Client: The target is a bacterial DUF3658 domain-containing protein: MLLLDDWDELSASPDEEETALAMSLGAAALDSIDATLLKHARHQWQKAARVVLDAVEAGGFPLSDETRVRVHVRRLIVLAESGALESKGNLRKPRSSEVRLSEHGVAT

The starting nanobody, numbered sequentially, is: EVQLVESGGGVVQPGGSLRLSCVASRILFDDNVMAWYRQTPGNQRDWLATIFGSGRTYYADSVKGRFTVSRDNAKNTVYLQMNSLRPEDTALYYCRDLVNNYWGQGTLVTVSS

Predicted structure:
């Protein structure tokens, strides 16, 4: 499974491994991940997994780096809750949920 | 333990202004994405505004142009400047850490003549 198994979902809160990676990356790298996710989002609905995969590949990371993939999924969820993206379905299951750019995320 | 404490709520007349503060405990603030919500009785919390560590912001349409979110990382504080307040802005206002899913206790804003 490239992201998560069909029965597994991202935890509601970060676990120790995800938190450690996010802390080691720091705010600037997390901002870069956010920008890359937004760059691959569109105004039409698309699978959340597609956006994550495109962003991971654009960042030059192997898709087998599961912790880094989880950090990207976490950031996608944060973007959806922040108003930058709209979502439908459970984003903790990115293969069965969708996102799109929101009108809220156009202004800064 | 991480805590978020809102303050600055109160009673204000329509058309008035108010500045809310949210003080975060240490450490999580540098990497955190912070948001403001509000809640009226019997309703879900409504998202209002978000600020990223970089200073990037997003606003709900209902408050865009009237509310401004800002942050002072040296003080571990996020602000919500509320201008041109209307009676429908009366609510309990919460700050939230979107990354770690922590909520403050809320601060009450009443807009009434």
């Amino acid at each position: 499974m490239l992201l998560l198994d069909d029965w597994d979902e991202l935890s509601a809160s970060p676990d120790e491994e995800e938190t450690a990676l996010a802390m080691s990356l720091g705010a600037a790298a997390l901002d870069s991940i956010d920008a890359t996710l937004l760059k691959h989002a569109r105004h039409q609905w698309q699978k959340a997994a597609r956006v994550v995969l495109d962003a991971v590949e654009a960042g030059g990371f192997p898709l087998s780096d599961e912790t880094r993939v989880r950090v990207h999924v976490r950031r996608l969820i944060v973007l959806a809750e922040s108003g930058a993206l709209e979502s439908k379905g459970n984003l903790r299951k990115p293969r069965s949920s969708e996102v799109r750019l929101s009108e809220h995320g156009v202004a800064t | 333990e991480v805590q978020l404490v809102e303050s600055g709520g109160g009673v204000v007349q329509p058309g008035g202004s108010l500045r809310l503060s949210c003080v975060a405990s240490r450490i999580l603030f540098d990497d955190n994405v912070m948001a403001w919500y509000r809640q009226t009785p019997g309703n879900q919390r409504d998202w209002l505004a978000t600020i990223f560590g970089s200073g990037r912001t997003y606003y709900a349409d209902s408050v865009k142009g009237r509310f401004t979110v800002s942050r002072d990382n040296a003080k571990n504080t996020v602000y919500l400047q509320m201008n041109s307040l209307r009676p429908e802005d009366t609510a309990l206002y919460y700050c939230r850490d979107l990354v770690n899913n922590y909520w403050g206790q809320g601060t009450l804003v009443t807009v009434s003549s």

Consultant: All structures and outcomes here come from computation, not measurement.

Client: The binder's Phe29, in CDR1, has no steady target contact. Is Phe29→Thr a predicted improvement?

Consultant: No, it's a large step backward, leaving no reliable pose. The contacts don't explain this; the ring may support the loop's shape.

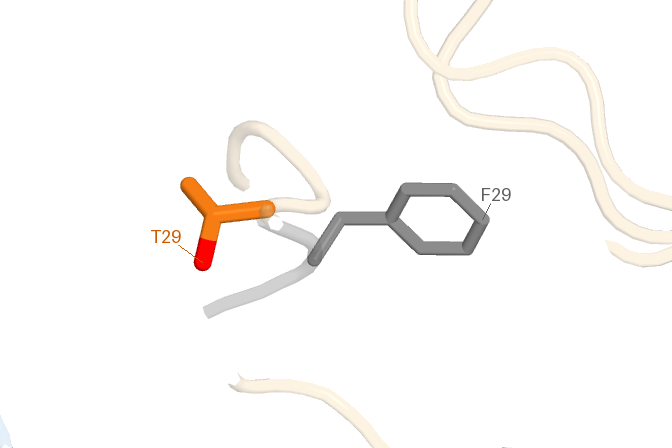
Phe29→Thr on the parent's pose, old side chain gray and new orange, with no target residue (blue elsewhere) close enough to draw. Only one of the repeated predictions is pictured each time, with dashes for its possible hydrogen bonds; only those that persist from model to model count as bonds in the text.

Client: Thr50, in CDR2, rests against target Ser82 and hydrogen-bonds to its backbone. Does Thr50→Arg hurt binding?

Consultant: Yes, predicted binding suffers badly, and no convincing pose emerges. Arginine is probably too long for this close contact.

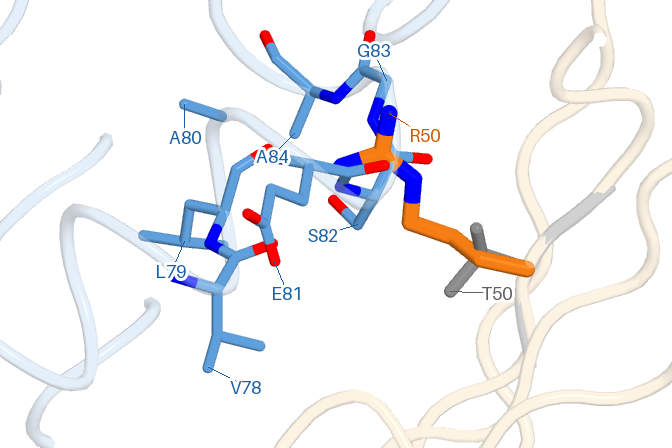
Thr50→Arg on the parent's pose, beside target Val78 through Ala84.

Client: Does Thr50→Ser, at that same contact, lose affinity?

Consultant: No, it gains predicted affinity and becomes the parent. Serine keeps both interactions with target Ser82, so shedding the methyl group may ease the fit while preserving the useful hydroxyl.

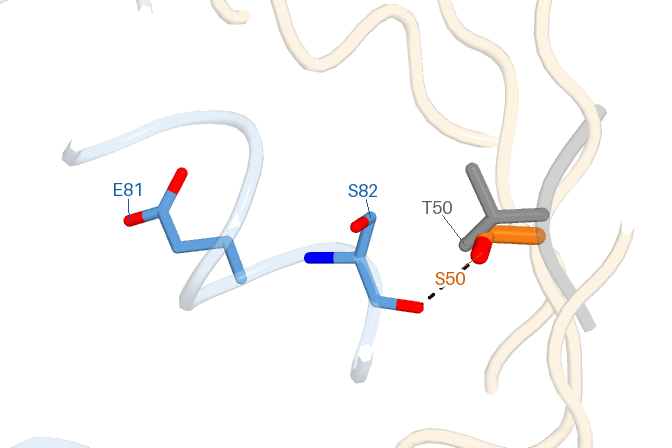
Thr50→Ser with target Glu81 and Ser82.

Client: The binder's Asp31, in CDR1, lies against target Ala27 and Leu30. Would Asp31→Asn be worth keeping?

Consultant: Yes, predicted binding improves greatly, and this is the new parent. Asn31 still touches Leu30 and hydrogen-bonds to the Ala27 backbone. The amide can donate a hydrogen bond where aspartate cannot, and removing a negative charge may also suit this acidic target.

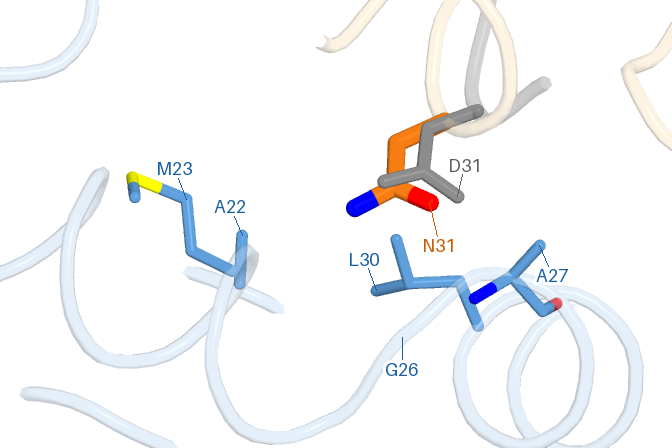
Asp31→Asn with target Met23, Gly26, Ala27 and Leu30.

Client: Phe52, in CDR2, packs against target Leu79 and Ser82. Can I order Phe52→Gln without worrying about losing binding?

Consultant: No, predicted binding drops sharply. Glutamine only grazes target Asp34 and Leu79. New backbone hydrogen bonds from binder Gly55, Thr57 and Tyr59 to the target's tail apparently cannot replace the ring's hydrophobic packing.

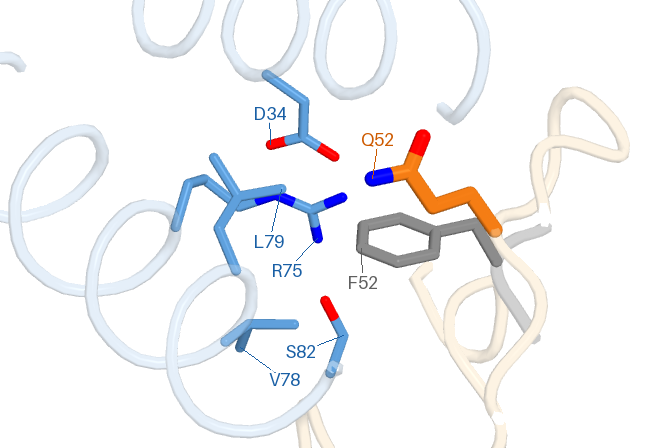
Phe52→Gln with target Asp34, Val78, Leu79 and Ser82.

Client: Phe29 still lacks a steady contact in this parent. Is the interaction likely to be reinforced by Phe29→Thr now?

Consultant: No, the prediction is that it's undermined. Threonine makes no steady contact either, while target Val78 loses binder Leu98 and picks up Phe52. That again suggests an indirect role for Phe29.

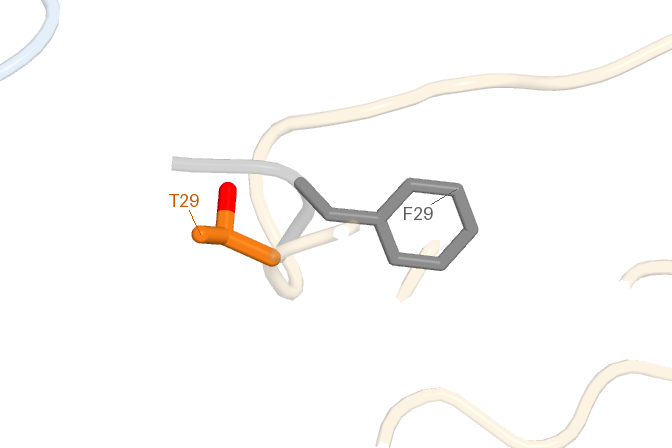
Phe29→Thr, with no target residue near enough to draw.

Client: Ser50 bonds to target Ser82, Arg56 in CDR2 has no steady partner, and Asn101 in CDR3 brushes target Ser13. Is combining Ser50→Ile, Arg56→His and Asn101→Thr an improvement?

Consultant: No, it's a big predicted setback. The binder docks differently, with Ile50 on target Leu63, His56 just reaching Glu57 and Thr101 on Arg95. Losing the hydroxyl at 50 may contribute, but the mutations can't be separated.

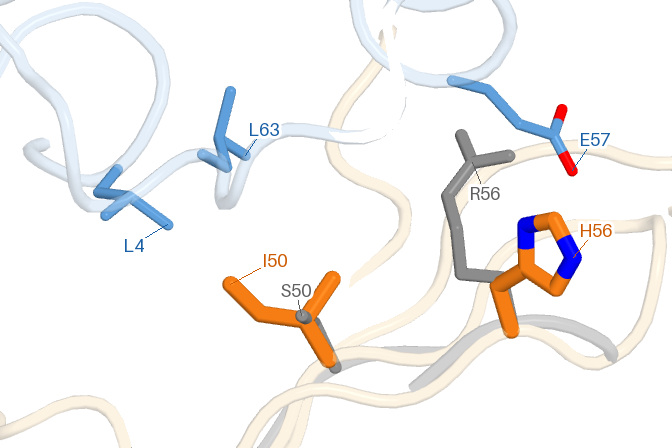
Ser50→Ile and Arg56→His, with the old binder laid onto the new pose, near target Leu4, Glu57 and Leu63.

Client: Back to Phe52, on target Leu79 and Ser82. Does Phe52→Asn hurt?

Consultant: Yes, severely, in the prediction. Asparagine only skims target Asp31 and Asp34, and binder Tyr58 trades target Gly105 for Val106. Like glutamine, it seems a poor substitute for a ring against leucine.

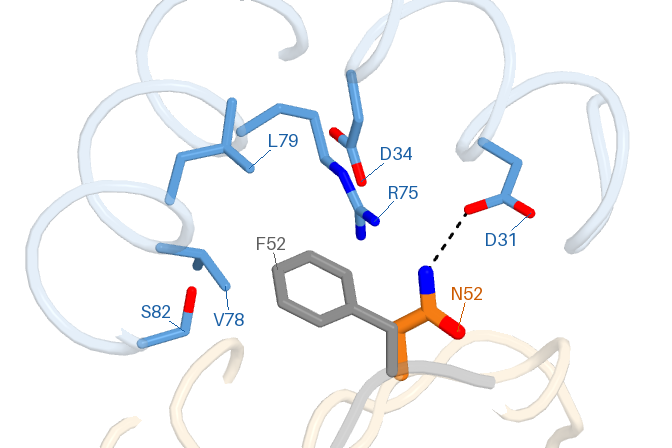
Phe52→Asn with target Asp31, Asp34, Leu79 and Ser82.

Client: The binder's Asp30, in CDR1, has no consistent contact. Does Asp30→Ser lose affinity?

Consultant: No, predicted affinity is about the same, and the parent stays. Serine hardly reaches target Ala27. Removing a negative charge seems to matter little at this peripheral position.

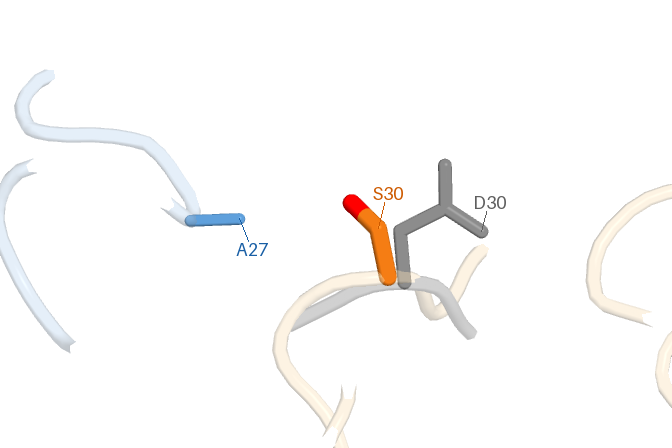
Asp30→Ser with target Ala27.

Client: Leu28 in CDR1 packs against target Met23, Ser54 in CDR2 grazes target Asp31, and Asn100 in CDR3 makes a backbone hydrogen bond to target Ser13. Would Leu28→Phe, Ser54→Gly and Asn100→Ser be worth keeping together?

Consultant: No, predicted binding declines. None of the new residues holds a steady contact, and binder Leu98 leaves target Val78. Any of those losses could contribute.

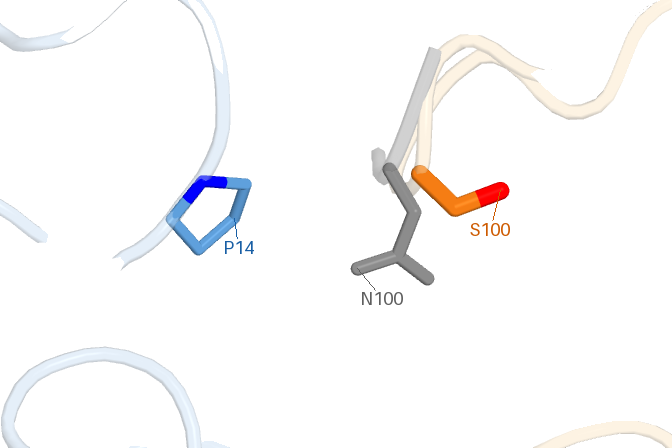
Asn100→Ser with target Pro14.

Client: Phe52 covers target Leu79 and Ser82, Tyr58 in CDR2 lies on Gly83, Ala84 and Gly105, and Arg96 in CDR3 forms a salt bridge with Glu81. Can I safely order Phe52→Leu, Tyr58→Arg and Arg96→Ser together?

Consultant: No, binding is expected to fall steeply, with no dependable pose. Two aromatic rings and a salt bridge go at once, so no single mutation can be blamed.

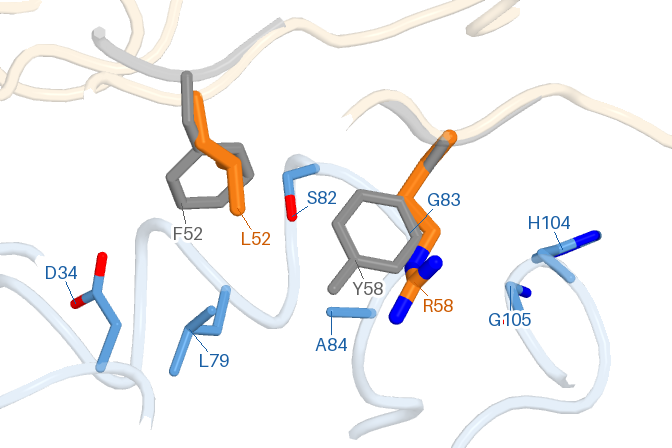
Tyr58→Arg and Phe52→Leu on the parent's pose, near target Leu79, Ser82, Gly83, Ala84 and Gly105.

Client: Leu28 touches target Met23, Asn31 holds Ala27 and Leu30, and Tyr58 covers Gly83, Ala84 and Gly105. Are Leu28→Val, Asn31→His and Tyr58→Thr together likely to reinforce the interaction?

Consultant: Yes, it's predicted to strengthen, and this variant becomes the parent. Val28 has no steady contact, but binder Phe29 takes over target Met23. His31 keeps Leu30 without the Ala27 bond. Thr58 hydrogen-bonds to the target's Ser82 backbone, while Ser50 gives up its packing there and bonds to the Ser82 side chain instead. Phe52 adds target Val78, and Leu98 leaves Glu81. The paired hydroxyls around Ser82 may help, though no mutation is isolated.

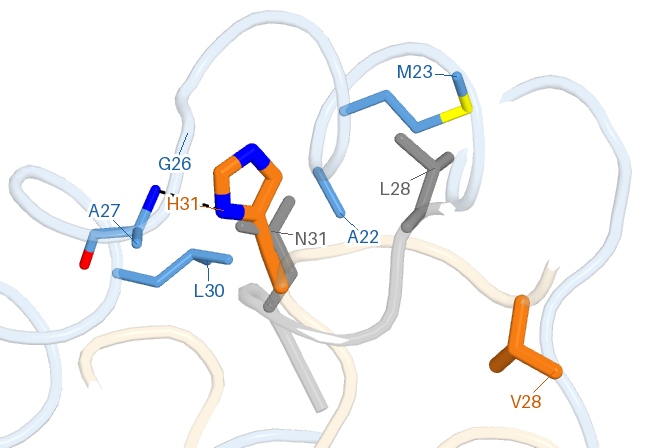
Asn31→His and Leu28→Val with target Met23, Ala27 and Leu30.

Client: With Ser50 bonded to target Ser82 that way, is Ser50→Gly an improvement?

Consultant: No, it's predicted to be far worse. The binder shifts to another pose, where Gly50 faintly touches target Leu63. Since threonine and serine both support the Ser82 contact, the hydroxyl probably matters as well as small size.

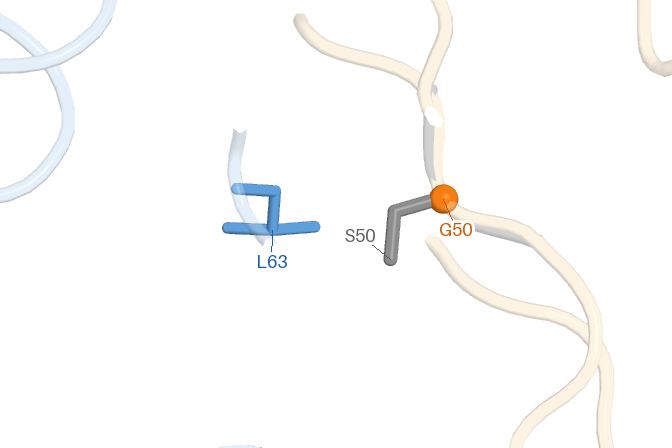
Ser50→Gly, with the old binder laid onto the new pose, near target Leu63.

Client: Asn100 now just brushes target Ser13 and Pro14. Does Asn100→Phe hurt binding?

Consultant: Yes, predicted binding weakens. Phe100 and binder Val99 pack against target Pro14, and Leu98 regains Glu81, but Ser50 loses its hydrogen bond to Ser82. Extra packing at the edge may come at the center's expense.

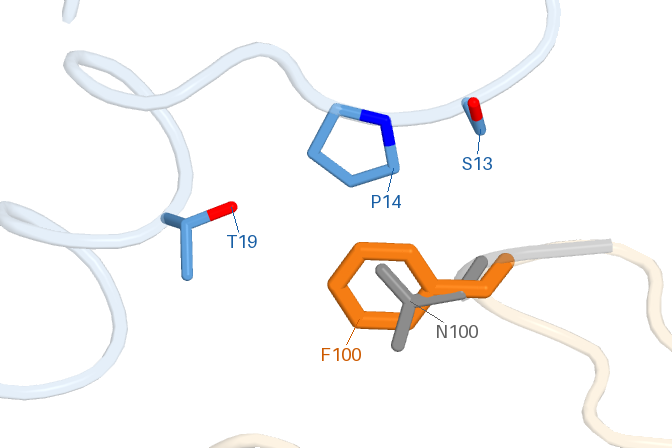
Asn100→Phe with target Ser13, Pro14 and Thr19.

Client: Phe29 sits on target Met23, Val33 in CDR1 on Val78, and Ser54 hydrogen-bonds to target Asp31. Does combining Phe29→Asn, Val33→Trp and Ser54→Met lose affinity?

Consultant: Yes, much predicted affinity is lost, and no credible pose remains. Tryptophan may crowd Val78, but the lost ring or hydroxyl could matter as much.

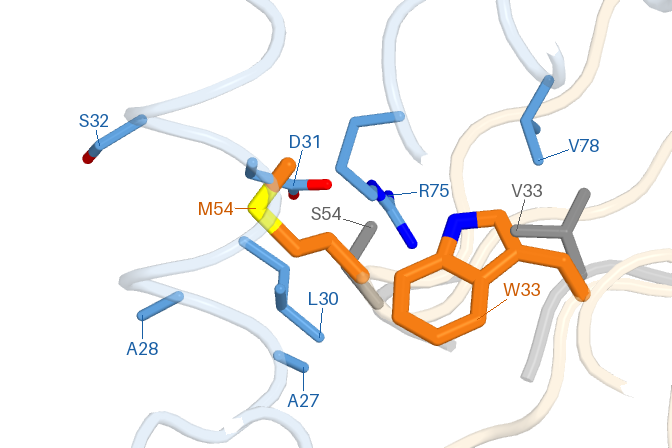
Val33→Trp and Ser54→Met on the parent's pose, near target Leu30, Asp31, Arg75 and Val78.

Client: Phe29 meets target Met23, Phe52 covers Val78, Leu79 and Ser82, and Leu98 in CDR3 also touches Val78. Would Phe29→Trp, Phe52→Trp and Leu98→Phe be worth keeping together?

Consultant: No, predicted binding declines drastically, without a trustworthy pose. All three side chains grow, which may overfill the interface, though their individual effects are unknown.

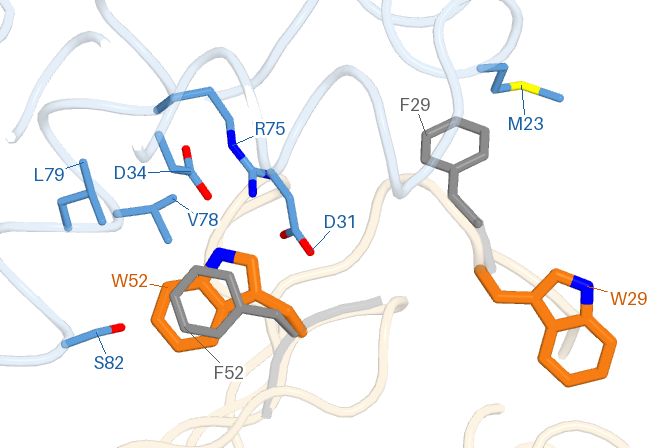
Phe52→Trp and Phe29→Trp on the parent's pose, near target Met23, Val78, Leu79 and Ser82.

Client: Which design comes out best?

Consultant: The one carrying Leu28→Val, Asp31→His, Thr50→Ser and Tyr58→Thr. It has a confidently modelled interface and is predicted to bind far better than the start: EVQLVESGGGVVQPGGSLRLSCVASRIVFDHNVMAWYRQTPGNQRDWLASIFGSGRTTYADSVKGRFTVSRDNAKNTVYLQMNSLRPEDTALYYCRDLVNNYWGQGTLVTVSS

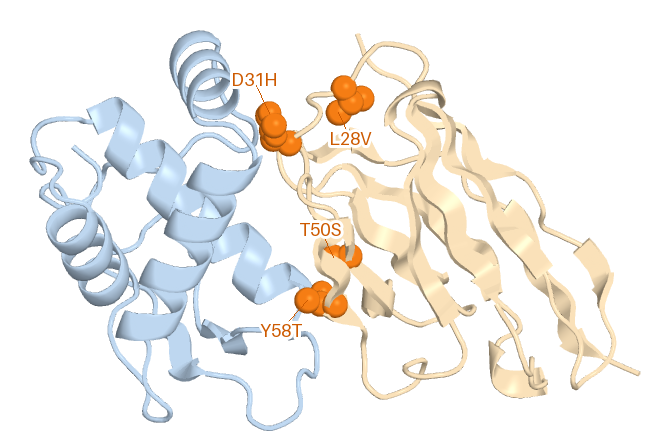
The final complex, target pale blue and binder pale orange, with side chains that differ from the start as orange spheres.

Client: What does this target want from a binder?

Consultant: The predictions favor a close fit around the target's helix from Val78 to Ser82. Binder position 50 wants a small hydroxyl side chain, preferably serine, and position 52 a phenylalanine against Val78, Leu79 and Ser82. They also favor keeping Phe29, and a neutral residue at 31 beside target Leu30: asparagine, or histidine in the final combination.

Other modelled contacts are not tested individually. Binder Val33 and Leu98 pack against target Val78, framework Trp47 against Ser82 and Gly83, and Asp61 against His104. Thr58 bonds to the Ser82 backbone. The target's acids find complementary partners: Glu81 has binder Arg96, Asp31 has Ser54 and Arg56, and Asp34 shares Arg56, although that arginine lies near the like-charged target Arg75.

The predictions argue against bulk or glycine at binder position 50, amides at 52, threonine at 29, aspartate at 31, phenylalanine at 100, and enlarging several packed side chains at once.